# Designing a nanobody against a PPOX class F420-dependent oxidoreductase

A lysine on a helix stands out from the largely hydrophobic binding site, offering a positive charge among valines, leucines and prolines. It belongs to the target, a PPOX class F420-dependent oxidoreductase from Microbacteriaceae. All structures and binding effects described here are predicted by computation, not measured at the bench.

Target sequence, possibly one domain of the protein: MAETDAKIVAAGAAIILQTQKRDGSWVATPVTPTLTGERILLLTAANSGKAKRIRNFPGVKVAAGTNSGKTTGPERLATARRLEGPDAEAGLSLIRKKHPVVFGVIIRMRYKITKLEPAVFELSDIRAAA

Starting nanobody: QVQLAESGGGLVQAGGSLRLSCAASGRTSSISAMGWFRQAPGKERDFVAGIIVSSGTTYYADSVKGRFTITRDNYKNTLYLQMDSLKPEDTAVYYCKGTDLQLADFLIITVWGQGTLVTVSS

Backbone model:
Amino acid sequence: MAETDAKIVAAGAAIILQTQKRDGSWVATPVTPTLTGERILLLTAANSGKAKRIRNFPGVKVAAGTNSGKTTGPERLATARRLEGPDAEAGLSLIRKKHPVVFGVIIRMRYKITKLEPAVFELSDIRAAA
Amino acid sequence: QVQLAESGGGLVQAGGSLRLSCAASGRTSSISAMGWFRQAPGKERDFVAGIIVSSGTTYYADSVKGRFTITRDNYKNTLYLQMDSLKPEDTAVYYCKGTDLQLADFLIITVWGQGTLVTVSS
Repeated sequence: MAETDAKIVAAGAAIILQTQKRDGSWVATPVTPTLTGERILLLTAANSGKAKRIRNFPGVKVAAGTNSGKTTGPERLATARRLEGPDAEAGLSLIRKKHPVVFGVIIRMRYKITKLEPAVFELSDIRAAA
Repeated sequence: QVQLAESGGGLVQAGGSLRLSCAASGRTSSISAMGWFRQAPGKERDFVAGIIVSSGTTYYADSVKGRFTITRDNYKNTLYLQMDSLKPEDTAVYYCKGTDLQLADFLIITVWGQGTLVTVSS
């Protein structure tokens, strides 16, 4: 069986996510993936540059890589969509199952220490570049 | 650049107790959460217990609640798992996990120890 594009992209410790700026240039950042079935969920801060760029330009480039930002696998095109409401809650639950300890910190202390709101994104339409 | 080393595993009869230790070395100040996972032969690695370093908040799998206690010595950078009322189904390799959560990006960086075997005989 050939590996799916989702498995290829999520094969590393991180996904190297490239999001597009208004001037057309790309910013590469590592993000923590959660692969569940064929779905890839990403977690980032709602006020991050990557979240803002995805809101403006949902077409992204993704590749397997390291937490330090080094790519280790082939690049794919994808569409990133921010999950909202019940879908976001379900996405956080799936991510929490993989990382049960760290989500206590996010939920209990974000408004007191970090002022950060988590945002869950889902990758879809993962495909090879032409 | 964090290393984790587990110790304290061994053979114990059902109903007995063991205390596992996990010594953290290197750049330990970046660790925001620590925990214990276990893997029985032929099974996936399962969550056992965890602790948030800054708050001391603890979490337990339902299967170990009331029997296992996780603690951490901040001075020694050592995580402990007190395991009481052990059952044969607790037999597994126990792994220490350290997590650096970079909250600005919610990037989760994980380090694992090498594991320590716990065998509970009936």

Residues are numbered sequentially along each chain, without an antibody numbering scheme. The binder's CDR3 loop supplies most of the starting interface. Its D105 pairs with that lysine, target K50, and its F106, L107, I108 and I109 lie against the target's surface. Each candidate is made from and compared with the template, the best design so far.

Candidate 1. G50D, in CDR2, is expected to hurt binding. The glycine only grazes target V101, and with aspartate the binder cannot be placed reliably. A charged side chain probably fits poorly so near a hydrophobic patch. The starting design remains the template.

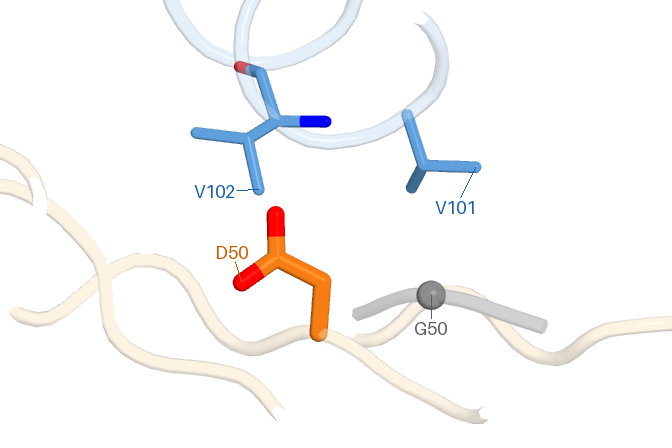
G50D near target V101 and V102, with the old side chain gray, the new one orange and target residues blue. Dashes in these pictures mark polar contacts in a single prediction; the text follows the consensus of the predictions, so the two can differ.

Candidate 2. M34W, in CDR1, is also expected to hurt and is dropped. Methionine makes marginal contact with target V101, while the mutant has no dependable binding pose. This position usually points into a nanobody's core, so tryptophan may disturb the binder's own packing.

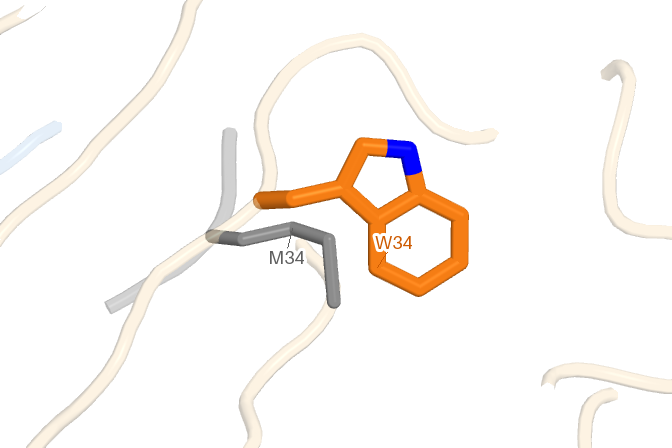
M34W, with no target residue close enough to draw.

Candidate 3. F106V, in CDR3, is expected to hurt badly and is rejected. The phenylalanine nestles among target L43, T44, A45, I106, L116, E117 and P118. Valine yields no trustworthy pose. Although hydrophobic, it is probably too short to fill the space the ring occupies.

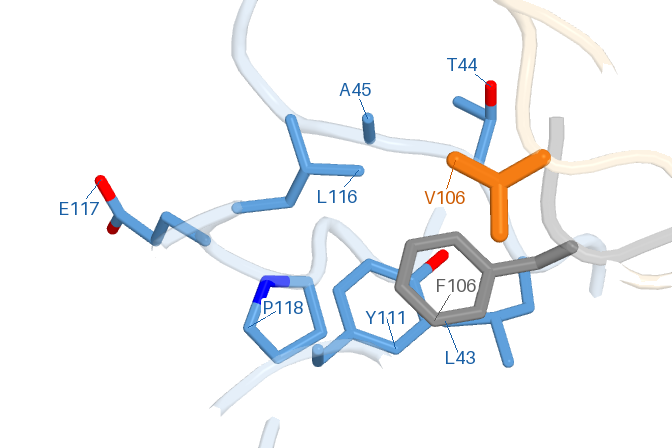
F106V among target L43, T44, A45, Y111, L116, E117 and P118.

Candidate 4. The CDR3 mutation D105P is expected to hurt, so aspartate stays. It forms a salt bridge with target K50, whereas proline leaves the binder's placement uncertain. Proline restricts the backbone and removes its amide hydrogen, which may distort the loop beside binder F106.

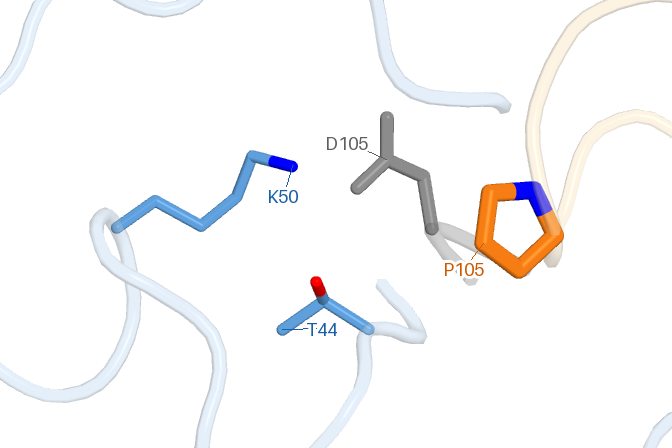
D105P beside target T44 and K50.

Candidate 5. A104G, in CDR3, is expected to hurt and is set aside. Alanine merely brushes target A45, yet glycine gives no convincing pose. With so little contact to lose, added loop flexibility is a plausible cause.

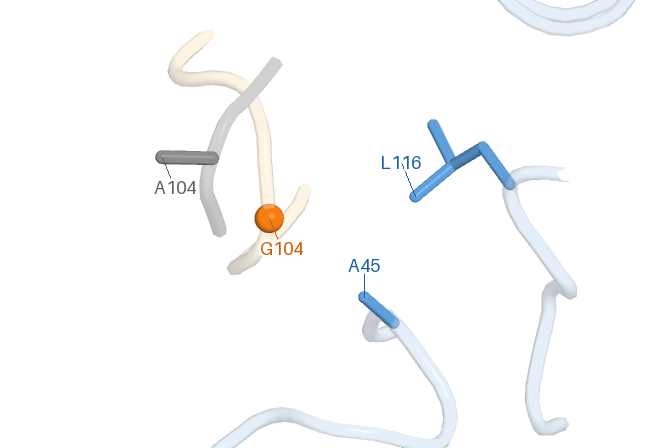
A104G with target A45 and L116.

Candidate 6. T110S, in CDR3, is expected to help and enters the template. Neither residue touches the target consistently, so contacts do not explain the gain. Serine keeps the hydroxyl without threonine's branching, which might let the loop settle more easily.

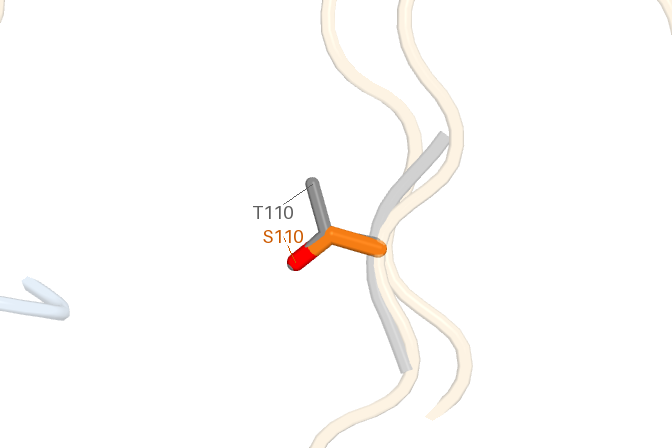
T110S, with no target residue near enough to show.

Candidate 7. D105W, in CDR3, is expected to hurt severely and is discarded. In the current template, aspartate hydrogen-bonds to target T44 as well as pairing with target K50. No reliable pose emerges with tryptophan, whose large ring may crowd this polar spot.

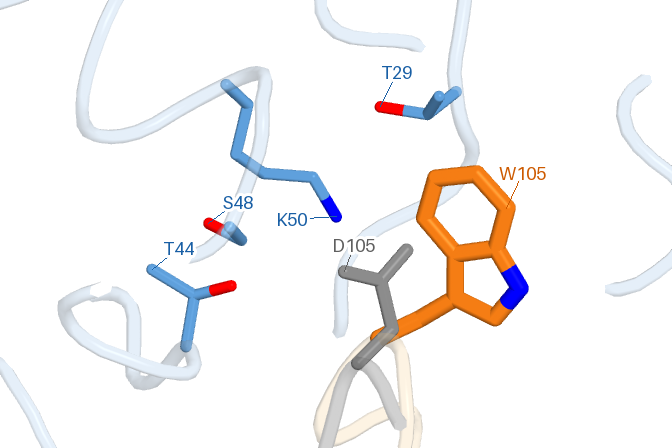
D105W with target T29, T44, S48 and K50.

Candidate 8. F106P, in CDR3, is expected to hurt greatly, and phenylalanine stays. Its ring sits against the target's L43 to A45 strand, I106 and the L116 to P118 loop, while the proline variant cannot be positioned with confidence. As with valine, the likely problem is unfilled space, perhaps compounded by backbone strain.

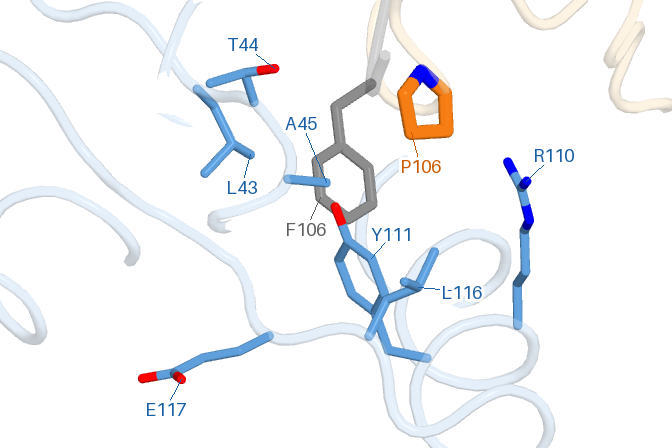
F106P among target L43, T44, A45, R110, Y111, L116 and E117.

Candidate 9. D100E, in CDR3, is expected to help, and it joins T110S in the template. Glutamate carries the same charge on a side chain one carbon longer. Neither residue holds a lasting contact with the target, leaving the benefit unexplained.

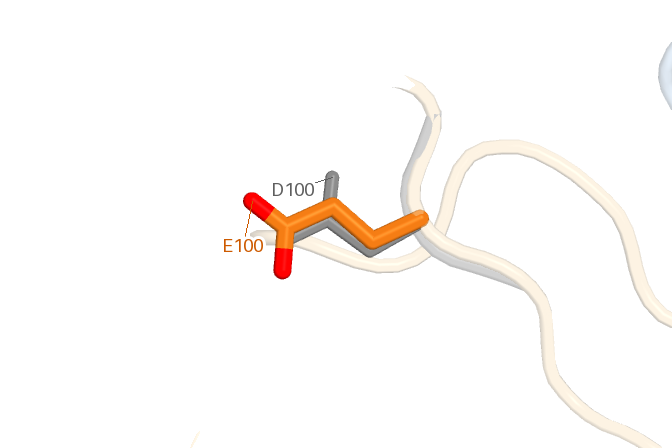
D100E, with no target residue within drawing distance.

Candidate 10. The neighboring CDR3 mutation T99D is expected to help and is carried forward too. Both threonine and aspartate rest against target V102. A valine offers a charge no partner, so the advantage may lie in the binder's own loop shape.

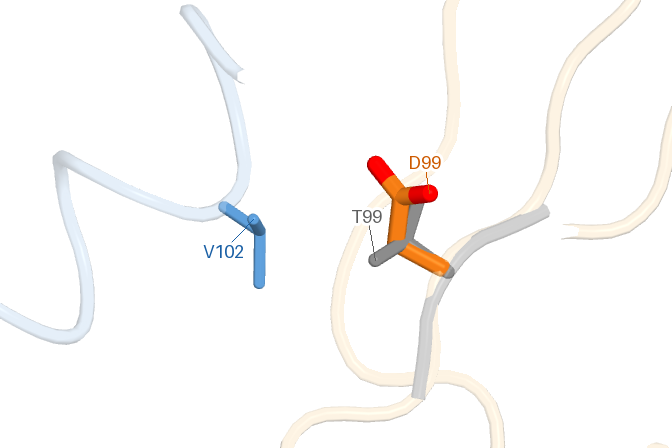
T99D beside target V102.

Candidate 11. With S32H, in CDR1, predicted binding is about the same, and the template stands. Serine has no persistent target contact, and histidine just reaches target V105. Such a glancing touch probably buries too little surface to matter.

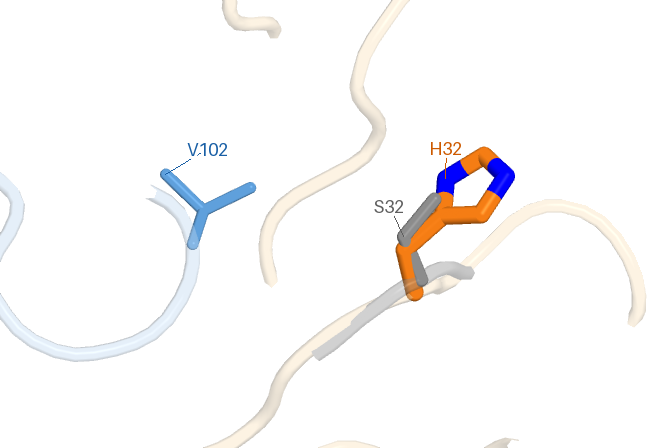
S32H near target V102.

Candidate 12. A104I, in CDR3, is expected to make little difference and is not adopted. Like alanine, isoleucine only skims target A45. Taken with the glycine result, this suggests that a side chain here steadies the backbone, while extra bulk adds nothing.

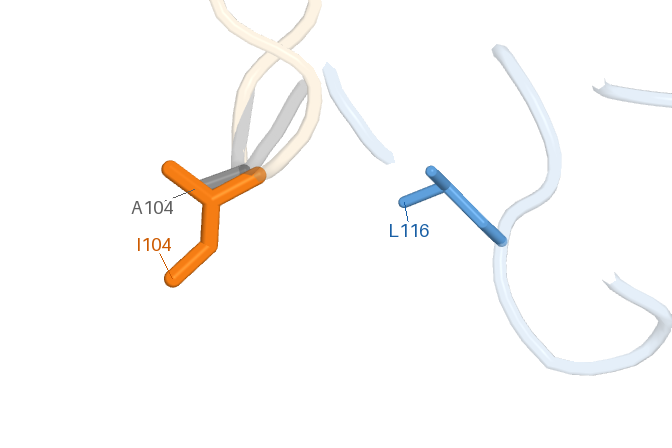
A104I near target L116.

Candidate 13. I109Y, in CDR3, is expected to hurt substantially and is rejected. Both side chains lie against target N67, and binder K97 even gains hydrogen bonds to target H99 and the backbone of target K98. These contacts do not account for the loss, a reminder that added hydrogen bonds need not mean a better design.

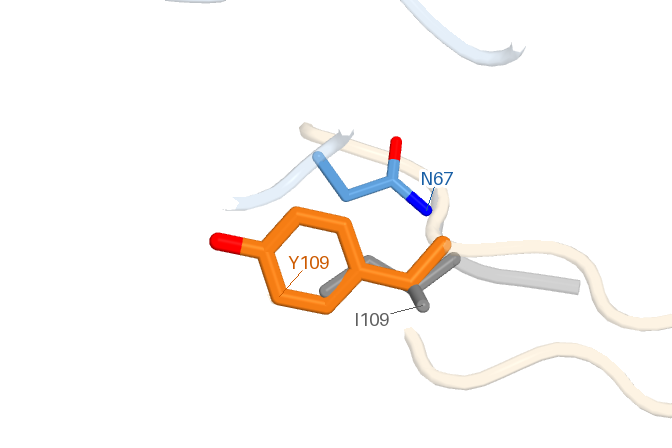
I109Y beside target N67.

Candidate 14. No real change is expected from S110W, in CDR3, so serine stays. Tryptophan leans on target H99, where serine has no stable contact. The new packing may be offset by the cost of accommodating a bulky ring.

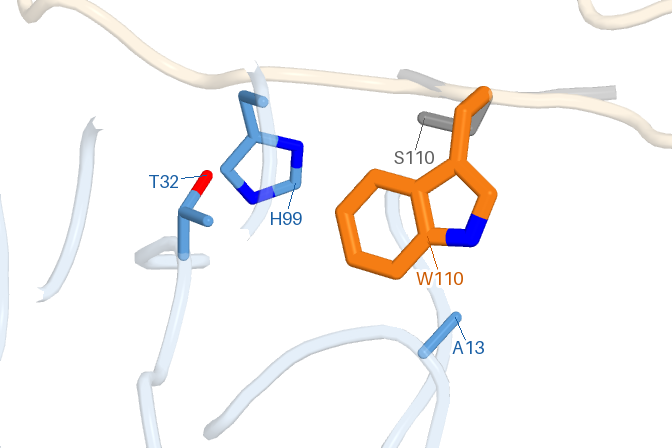
S110W with target A13, T32 and H99.

Candidate 15. L103I, in CDR3, is expected to be neutral and is not kept. Leucine meets target M109 and L116, while isoleucine retains only M109. Elsewhere, binder K97 gains a hydrogen bond to target H99. The changes may cancel, or each may matter little.

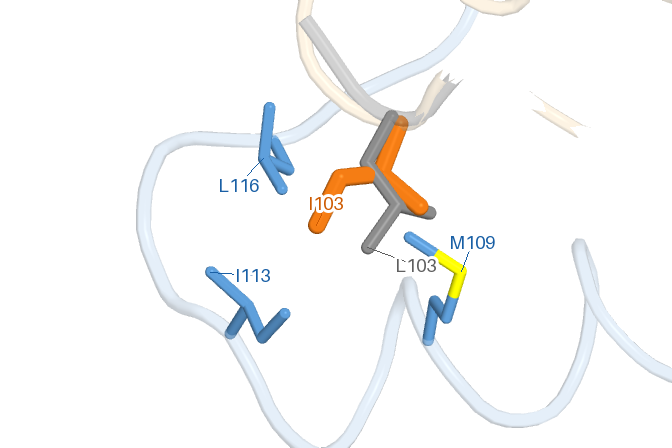
L103I with target M109, I113 and L116.

Candidate 16. L103S, at the same position, is expected neither to help nor to hurt, and leucine remains. Serine keeps the contact with target M109 but loses target L116. Binder F106 now also reaches target M109, while binder D105 loses its salt bridge to target K50. A large hydrophobic side chain seems optional here, perhaps because the phenylalanine compensates.

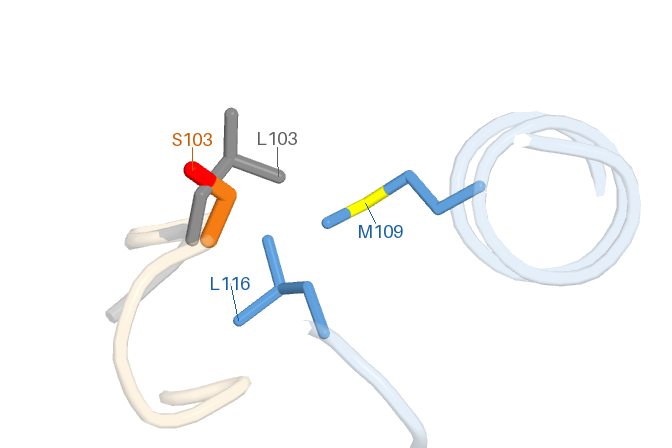
L103S with target M109 and L116.

Candidate 17. L101V, in CDR3, is expected to hurt and is dropped. Leucine spans target V102, V105 and I106 along a helix, but valine falls short of I106. Binder S32 gains contact with target V105, and binder A33 loses target V102. Leucine's extra reach probably covers this hydrophobic face better.

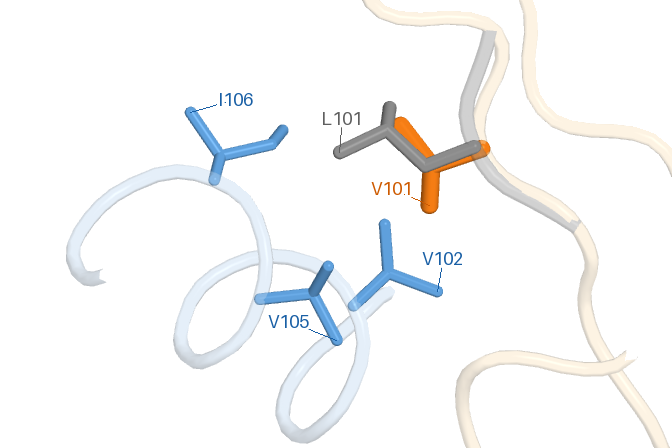
L101V against target V102, V105 and I106.

Candidate 18. D105N, in CDR3, is expected to leave binding about unchanged, so the template stands. Aspartate makes a backbone hydrogen bond to target T44 and the salt bridge with target K50. Asparagine only lightly touches target L43, T44, A45 and K50. The charge therefore seems dispensable, and the proline and tryptophan penalties more likely reflect shape.

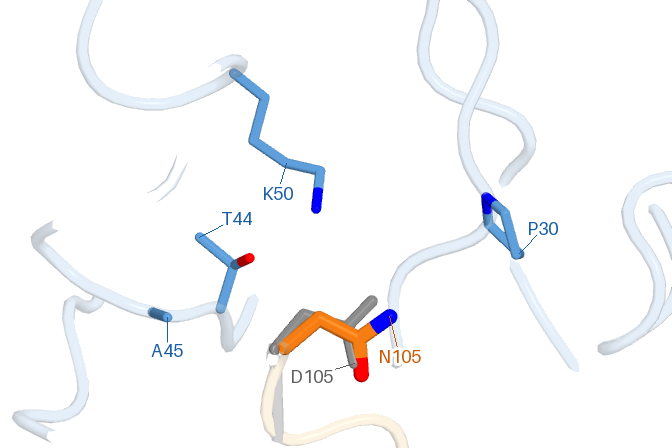
D105N with target P30, T44, A45 and K50.

The best design is candidate 10, carrying T99D+D100E+T110S. It is predicted to bind far better than the start, with moderate confidence in its modelled interface.

Final sequence: QVQLAESGGGLVQAGGSLRLSCAASGRTSSISAMGWFRQAPGKERDFVAGIIVSSGTTYYADSVKGRFTITRDNYKNTLYLQMDSLKPEDTAVYYCKGDELQLADFLIISVWGQGTLVTVSS

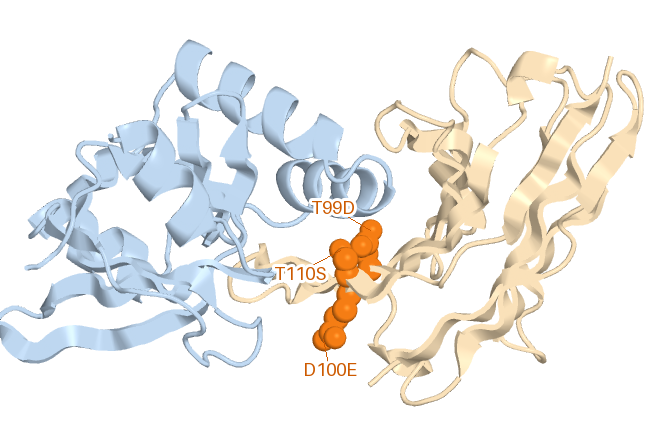
The whole final complex, with the target pale blue, the binder pale orange and the T99D+D100E+T110S side chains as orange spheres.

For this target, the predictions favor a hydrophobic CDR3 anchored by a large aromatic side chain, binder F106. Binder L107 covers target P30 to T32, and binder I108 adds packing and a backbone hydrogen bond to target T32, though neither position is varied here. Binder L101 supplies the reach to cover the target's hydrophobic helix. Binder A33, F37, F47, I52 and Y59, also untested, extend the interface along target P100 to V105.

Around that core, the predictions favor isoleucine at binder position 109 and a compact polar residue, aspartate or asparagine, at 105. They also favor binder D99, E100 and S110, modest changes that bring no new target contacts of their own. Binder positions 32, 103, 104 and 110 tolerate some variety. The changes to avoid in the binder are shrinking F106 or L101, proline or tryptophan at 105, glycine at 104, tyrosine at 109, aspartate at 50 and tryptophan at 34.